Student: The target is an acetyltransferase from Sporomusaceae, with this sequence: MRKLLILGAGGHAKVLLEAAEQMGLWSDFAFLDDVASGNVHGYPIVGSLKDAAALTARFHEAIVGIGNNQTRMFWHDFLLENQYNIPSVIHPSSVISPSALLGKGCAVFAQAVVNADAFIGDSVILNTACSVDHDCVIEAAVHIAPGARLAGGVCAAKEAWVGLNSCVNVGLKIGRQAVVGAGAVVIKNVEEKTTVVGVPAHPIKP

The starting minibinder is: MTHEDVVRQDPGAQVASKILVDDDGRPYVRAKLVIRDPEGELHPVDLTFYADAPDEVVAGVVRAIIAAVQ

Predicted starting complex, target first:
């Protein structure tokens, strides 16, 4: 009789809910959100995000369903500090190598692929149909957007965003909080806190 | 405290792990620690231990590994 509390009630939270439902591990769900009220697909929004501190006894498991990387990381750490079990939500149609390791609170969506010996840190989003190849290191709170392709040995540092349908060549490093634009083809390392776009990808002004 | 929680007690590393069963039916933990050295380079370190290993021993080993990298 497991219940899952989802922090956030926006678009990402809805996709997360549906993936969790397909896993068949939880009998009930509830949401926290600072703005929305009412229900998400028939499940109640029961308070604001900070109310998670008072709900541990009622919901032993919680996960952050917020798309913004820094915000997701903040609330993930809040859940750890408040003694929640933080499961990963893994869509059944995804393919995860038995030699890959995932941290707590990851979202792995439909048709995502994680290959041999990859490391996936806490609170990572591996979005629809993305691929993370052998020996990649994906640090905490990174978002690999739908259709993005990371070649072998890529390192994506904390809170980086690898954009929709982009690709990153072998062994490259994507810096902390860097952004790879949608459709970009990355052939060189990306410095922290920079945005790169295009084919080949190049920095743009903040 | 779960076996993963023991490995995670030190904030100097990012950790992922899973519980497996050996050929004799004994549960063990396979973990990877990802640690940045002072120059910013990542050092993935594999750690494997039986699930019944004392928590204090596992925690001590993790601290020693992090100290050796940093």
């Amino acid at each position: 009789m497991r219940k899952l509390l989802i922090l956030g009630a926006g678009g990402h939270a809805k996709v997360l809910l549906e993936a969790a439902e397909q896993m068949g591990l939880w009998s009930d769900f509830a949401f926290l959100d600072d703005v929305a009220s009412g229900n998400v697909h028939g499940y109640p929004i029961v308070g604001s995000l900070k109310d998670a501190a008072a709900l541990t006894a009622r919901f032993h498991e919680a996960i952050v369903g917020i798309g913004n990387n820094q915000t997701r990381m903040f609330w993930h750490d809040f859940l750890l500090e408040n003694q929640y079990n933080i499961p990963s939500v893994i869509h059944p149609s995804s393919v995860i190598s038995p030699s890959a390791l995932l941290g707590k609170g990851c979202a792995v969506f439909a048709q995502a692929v994680v290959n041999a010996d990859a490391f996936i840190g806490d609170s990572v989003i591996l979005n629809t149909a993305c691929s993370v190849d052998h020996d990649c290191v994906i640090e905490a709170a990174v978002h690999i957007a739908p259709g993005a392709r990371l070649a072998g040995g890529v390192c994506a540092a904390k809170e980086a965003w690898v954009g929709l349908n982009s690709c990153v060549n072998v062994g490259l490093k994507i810096g902390r909080q860097a952004v790879v634009g949608a459709g970009a083809v990355v052939i060189k390392n990306v410095e922290e806190k920079t945005t790169v776009v295009g084919v080949p990808a190049h920095p743009i002004k903040p | 405290m779960t076996h993963e929680d023991v490995v995670r007690q030190d904030p100097g590393a990012q950790v992922a792990s899973k519980i497996l069963v050996d050929d004799d039916g004994r549960p063990y933990v396979r973990a990877k620690l990802v640690i940045r050295d002072p120059e910013g380079e990542l050092h993935p370190v594999d750690l494997t231990f039986y699930a019944d290993a004392p928590d204090e021993v596992v925690a001590g080993v993790v601290r020693a590994i992090i100290a050796a990298v940093q």

Tutor: All structures here are computed, so every effect on binding is a prediction, not a measurement.

Student: The first trial puts Arg36→Asn and Leu42→Tyr into the binder. What happens?

Tutor: The pair is predicted to be very damaging, so the starting design remains the baseline. Arg36, on the binder's second strand, forms a salt bridge with target Glu139, which the shorter, neutral asparagine hardly reaches. On the third strand, tyrosine lies against target Val137, Glu139 and Cys155, just as leucine does. The lost salt bridge is the likelier cause, though the two substitutions are not separated.

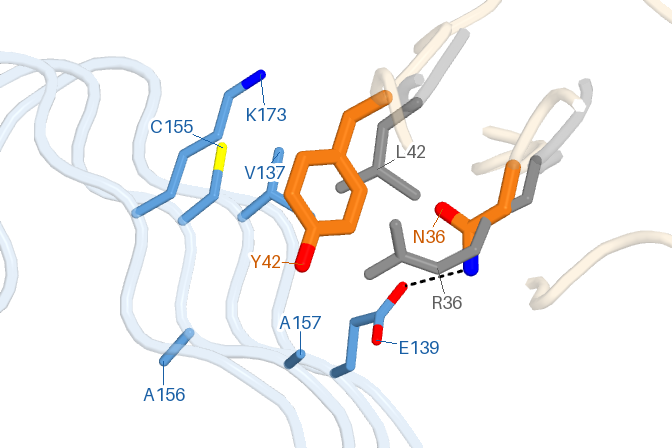
Binder Arg36→Asn and Leu42→Tyr near target Val137, Glu139 and Cys155, with old side chains gray, new ones orange and target residues blue. Each close-up shows one of several predicted models, with close polar atoms joined by dashes; a bond that most other predictions lack is treated as absent in the text.

Student: What about Ser17→Gly with Leu42→Phe?

Tutor: Computed binding goes down. Phenylalanine keeps leucine's contacts with target Val137, Glu139 and Cys155, while position 17, on the first strand, only grazes the target either way. In the binder's first helix, Asp5 and Arg8 lose contact with target Lys104, and Arg8 picks up target Leu80. Glycine may loosen the strand, but the local contacts offer no clear explanation.

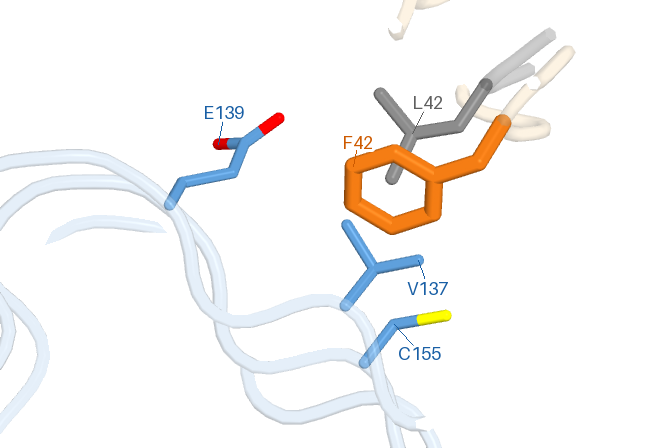
Binder Leu42→Phe beside target Val137, Glu139 and Cys155.

Student: How do Gln14→Tyr and Ala16→Trp fare?

Tutor: By the model, this design is far less likely to bind. Both positions lie on the first strand. In the baseline, Gln14 hydrogen-bonds to target Glu139 and the backbone of Ala140, while Ala16 nestles against target Leu101, Leu102 and Phe119. The variant cannot be placed reliably on the target, so its contacts are unknown. Two bulky rings may simply not fit here.

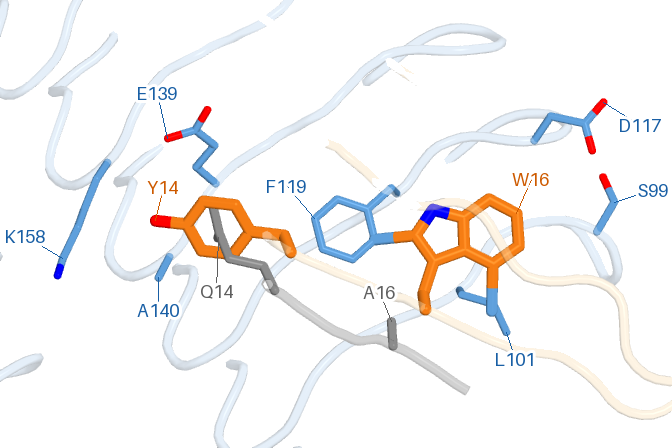
Binder Gln14→Tyr and Ala16→Trp with target Leu101, Phe119, Glu139 and Ala140.

Student: And Ala16→Gly together with Glu41→Asp?

Tutor: They are predicted to weaken binding greatly. Without its methyl group, binder position 16 only skims target Leu101, Leu102 and Phe119. On the third strand, Asp41 gains a salt bridge to target Lys173, while binder Asp5 loses its bridge to target Lys104. A reasonable inference is that alanine fills a small hydrophobic space that glycine leaves empty.

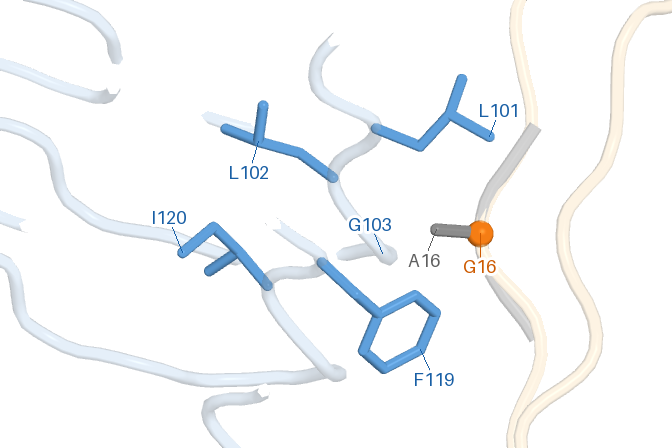
Binder Ala16→Gly among target Leu101, Leu102, Gly103 and Phe119.

Student: What comes of Val34→Asn and Leu42→Glu?

Tutor: Computed binding falls sharply. Val34, on the second strand, normally rests against target Phe119 and Val137, and Leu42 against target Val137, Glu139 and Cys155. No dependable bound arrangement emerges for the variant. Polar side chains probably suit this largely greasy patch poorly, and the new glutamate could also repel target Glu139.

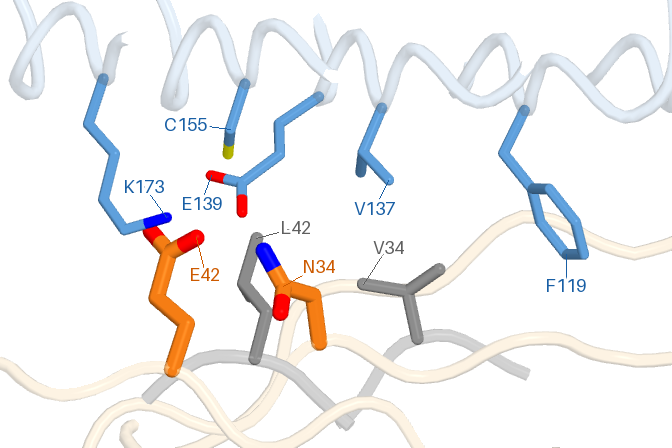
Binder Val34→Asn and Leu42→Glu with target Phe119, Val137, Glu139 and Cys155.

Student: Suppose the binder takes Lys18→Leu and Glu41→Ser?

Tutor: That combination is predicted to be severely damaging. In the baseline, Lys18 on the first strand hydrogen-bonds to the backbone of target Pro98 and leans on target Leu101, whereas Glu41 only brushes target Lys173. Leucine's side chain cannot donate that hydrogen bond, which may matter, but the variant's placement is too uncertain to read new contacts.

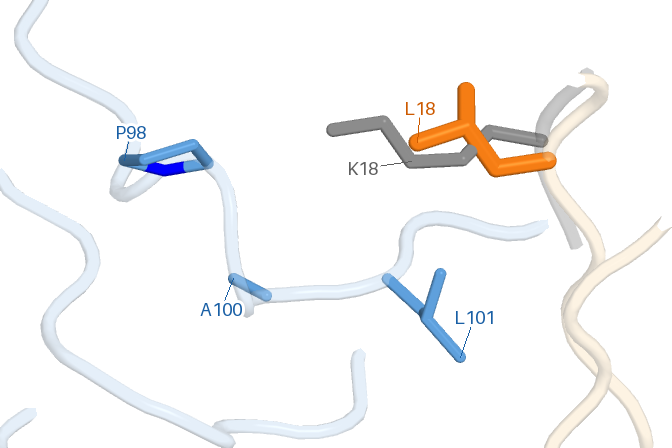
Binder Lys18→Leu near target Pro98, Ala100 and Leu101.

Student: What do Val15→His and Glu41→Tyr do?

Tutor: They are predicted to be tolerated, with no clear gain, so neither is kept. On the first strand, valine and histidine both make only glancing contact with target Phe119 and Asp122. Tyr41 gives up a faint touch on target Lys173. Elsewhere, the backbone of binder Pro11 gains a hydrogen bond to target Lys158, while binder Asp5 and Arg8 let go of target Lys104. Both substituted positions appear peripheral.

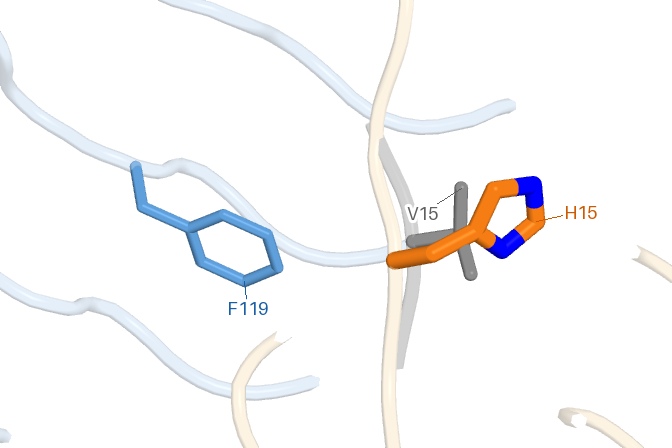
Binder Val15→His beside target Phe119.

Student: How about Val34→Leu with Pro44→Leu?

Tutor: This pair is predicted to strengthen binding, and it becomes the baseline. Leu34 keeps valine's contacts with target Phe119 and Val137 and also reaches Glu139. On the third strand, Pro44 has no lasting contact, but Leu44 settles against target Val137. Binder Arg8 gains target Leu80, and the Pro11 backbone bonds to target Lys158, although binder Asp5 loses its salt bridge and Leu42 eases off target Glu139 and Cys155. Extra hydrophobic cover for Val137 is a plausible reason, but this trial cannot credit either substitution alone.

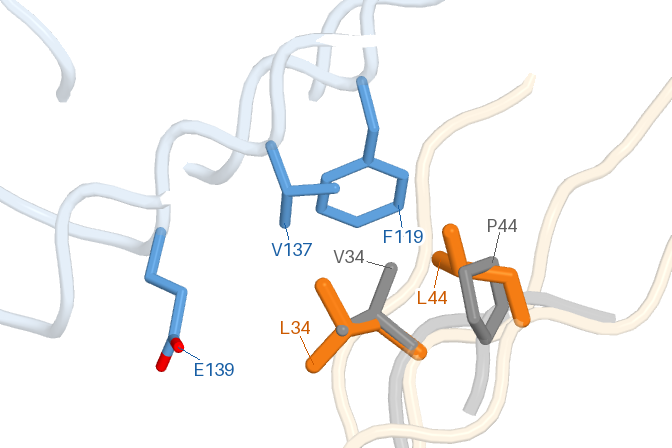
Binder Val34→Leu and Pro44→Leu with target Phe119, Val137 and Glu139.

Student: On that baseline, what follows from Pro11→Tyr and Gln14→Glu?

Tutor: Computed binding drops steeply. Tyr11, in a binder loop, loses the backbone hydrogen bond to target Lys158. Glu14 still bonds to the backbone of target Ala140, but trades the hydrogen bond to target Glu139 for a close approach of two negative charges. Glutamate has nearly glutamine's shape but lacks its hydrogen bond donor, which suggests that the amide matters here.

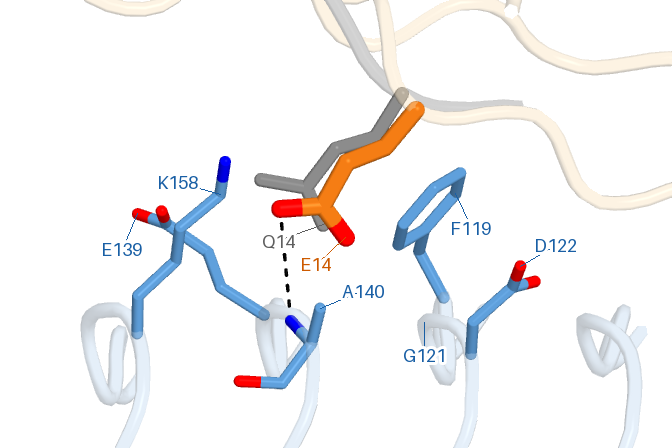
Binder Gln14→Glu near target Phe119, Glu139, Ala140 and Lys158.

Student: And Pro11→Asp with Gln14→Tyr?

Tutor: The model makes this variant much less likely to bind. It yields no trustworthy complex to compare with the baseline's hydrogen bonds to target Lys158, Glu139 and Ala140. Each replacement of binder Gln14 so far accompanies a large predicted loss, which points to that residue, though a second substitution is always present.

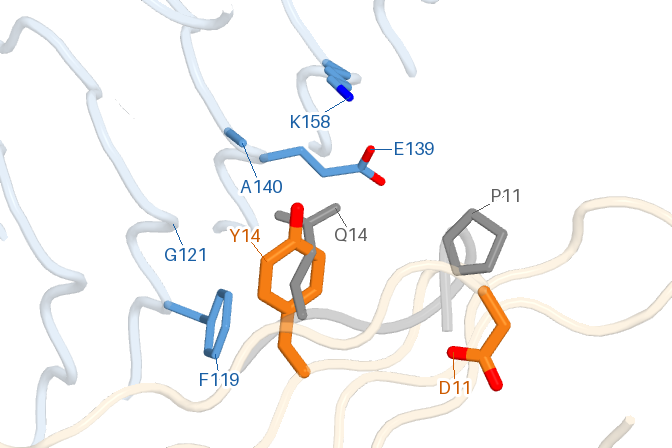
Binder Pro11→Asp and Gln14→Tyr with target Phe119, Glu139, Ala140 and Lys158.

Student: What is the result of Pro11→Lys and Arg36→Ile?

Tutor: Binding is predicted to weaken substantially. Lys11 loses the backbone bond to target Lys158, and isoleucine, short and uncharged, leaves only a trace of contact with target Glu139 in place of a salt bridge. Other contacts shift, including a new backbone hydrogen bond between binder Ser17 and target Leu102, but apparently do not compensate.

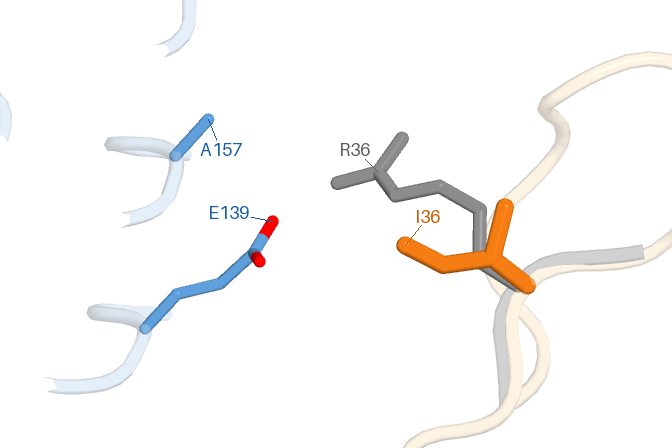
Binder Arg36→Ile beside target Glu139 and Ala157.

Student: What about Ala31→Trp and Arg36→Met?

Tutor: These second-strand substitutions are predicted to be highly damaging. Position 31 scarcely meets target Leu101 with either side chain. Met36 has no consistent target contact, so the bridge to Glu139 disappears, and binder Arg30 loses its hydrogen bond to the backbone of target Ser99. Length without charge seems insufficient at position 36, although the tryptophan may add its own disturbance.

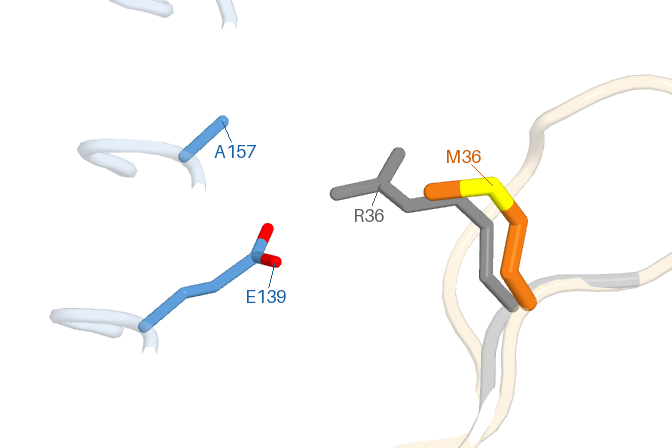
Binder Arg36→Met near target Glu139 and Ala157.

Student: How does the binder respond to Glu4→Lys and Arg36→Tyr?

Tutor: Computed binding goes down, though less steeply than in the previous trial. In this baseline, Glu4 on the first helix forms a salt bridge with target Lys104, which lysine cannot keep. Tyr36 replaces the bridge to target Glu139 with a hydrogen bond and packing. Binder Lys18 also slips off target Leu101, and binder Leu34 off target Val137. Retaining a polar link to Glu139 may soften the loss.

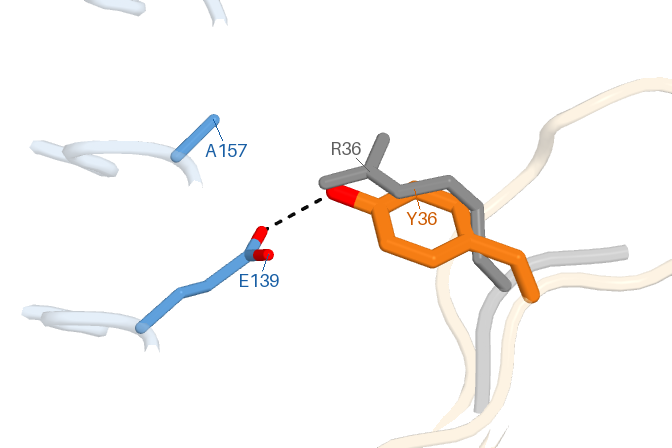
Binder Arg36→Tyr with target Glu139 and Ala157.

Student: What happens with Ala16→Gly and Leu44→Thr?

Tutor: A large weakening of binding is predicted. Gly16 again gives up the snug fit against target Leu101, Leu102 and Phe119, and the smaller, more polar Thr44 no longer holds target Val137. Among other shifts, binder Glu4 and Pro11 lose their links to target Lys104 and Lys158. Thinning two hydrophobic contacts at once probably contributes.

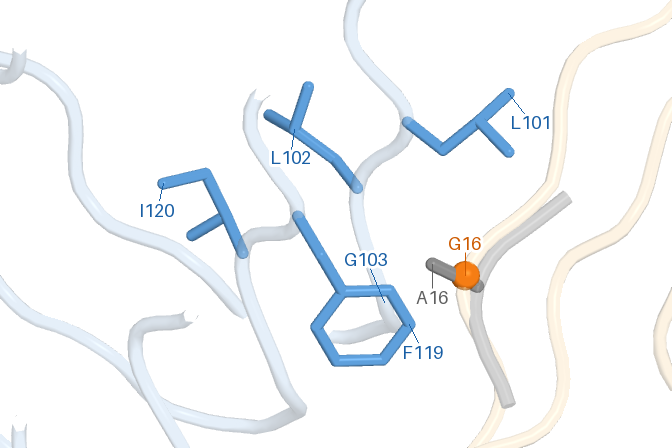
Binder Ala16→Gly beside target Leu101, Leu102 and Phe119.

Student: And Asp10→Asn with Leu34→Val?

Tutor: The pair is predicted to be advantageous, and both substitutions enter the baseline. Binder position 34 returns to valine, still against target Phe119 and Val137 but no longer against Glu139. Loop position 10 has no stable target contact as either residue, so the contacts do not explain the gain. It does suggest that Leu34 is dispensable once Leu44 is present.

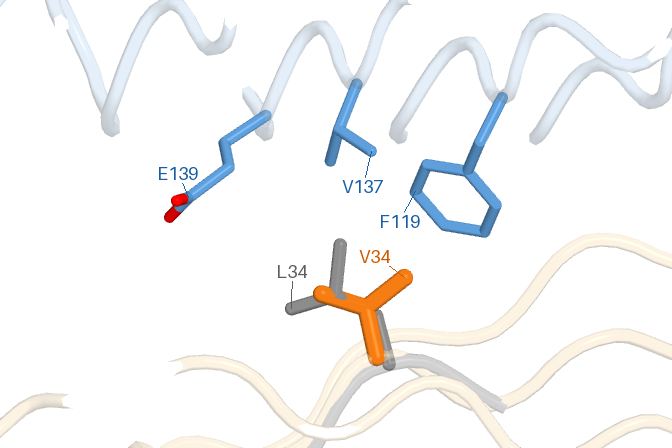
Binder Leu34→Val near target Phe119, Val137 and Glu139.

Student: What do Glu41→Asp and Leu42→Met bring?

Tutor: Computed binding is essentially unchanged, and the baseline stays. Here binder Glu41 has a salt bridge with target Lys173, which the shorter aspartate loses. Met42 sits against target Val137 and Cys155, which leucine now only grazes. The loss and gain may cancel, or both may be minor.

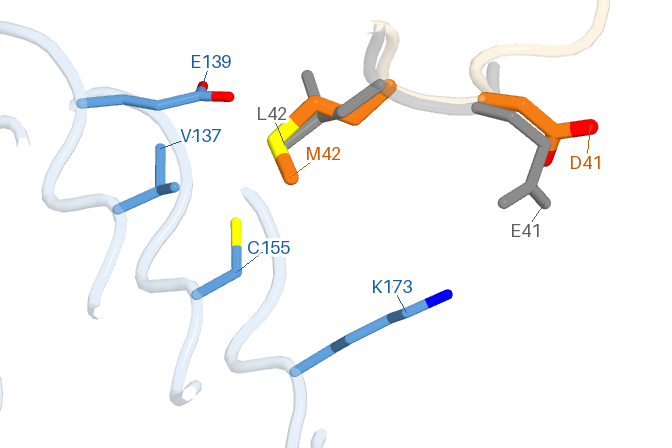
Binder Glu41→Asp and Leu42→Met with target Val137, Cys155 and Lys173.

Student: Which design comes out best overall?

Tutor: The one carrying Asp10→Asn and Pro44→Leu, with Val34 restored. By the model, it is far more likely to bind than the starting design, and its interface is predicted with confidence. Its sequence is: MTHEDVVRQNPGAQVASKILVDDDGRPYVRAKLVIRDPEGELHLVDLTFYADAPDEVVAGVVRAIIAAVQ

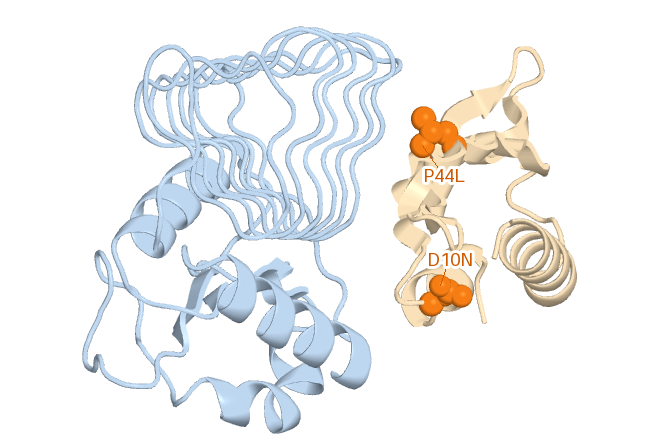
The whole final complex, with the target pale blue, the binder pale orange and the side chains from Asp10→Asn and Pro44→Leu as orange spheres.

Student: So what does this target want from a binder?

Tutor: The predictions favor strands that lay modestly sized hydrophobic side chains over the target's loops. Binder Ala16 fits against target Leu101, Leu102 and Phe119, binder Val34 covers target Phe119 and Val137, and binder Leu44 adds to the cover of Val137.

They also favor two partners for target Glu139: a neutral amide at binder position 14, which also bonds to the backbone of target Ala140, and a long, positive arginine at 36. Around these, binder Lys18 and Arg30 bond to the target backbone at Pro98 and Ser99, and the Pro11 backbone bonds to target Lys158. Binder Glu4, Arg8 and Glu41 form salt bridges with target Lys104, Asp122 and Lys173, respectively. Binder positions 15 and 41 appear more forgiving.

Because the substitutions come in pairs, individual blame is an inference. Still, the predictions favor a binder that avoids glycine or a bulky ring at 16, an acid or a ring at 14, polar residues facing target Val137, and the loss of arginine at 36.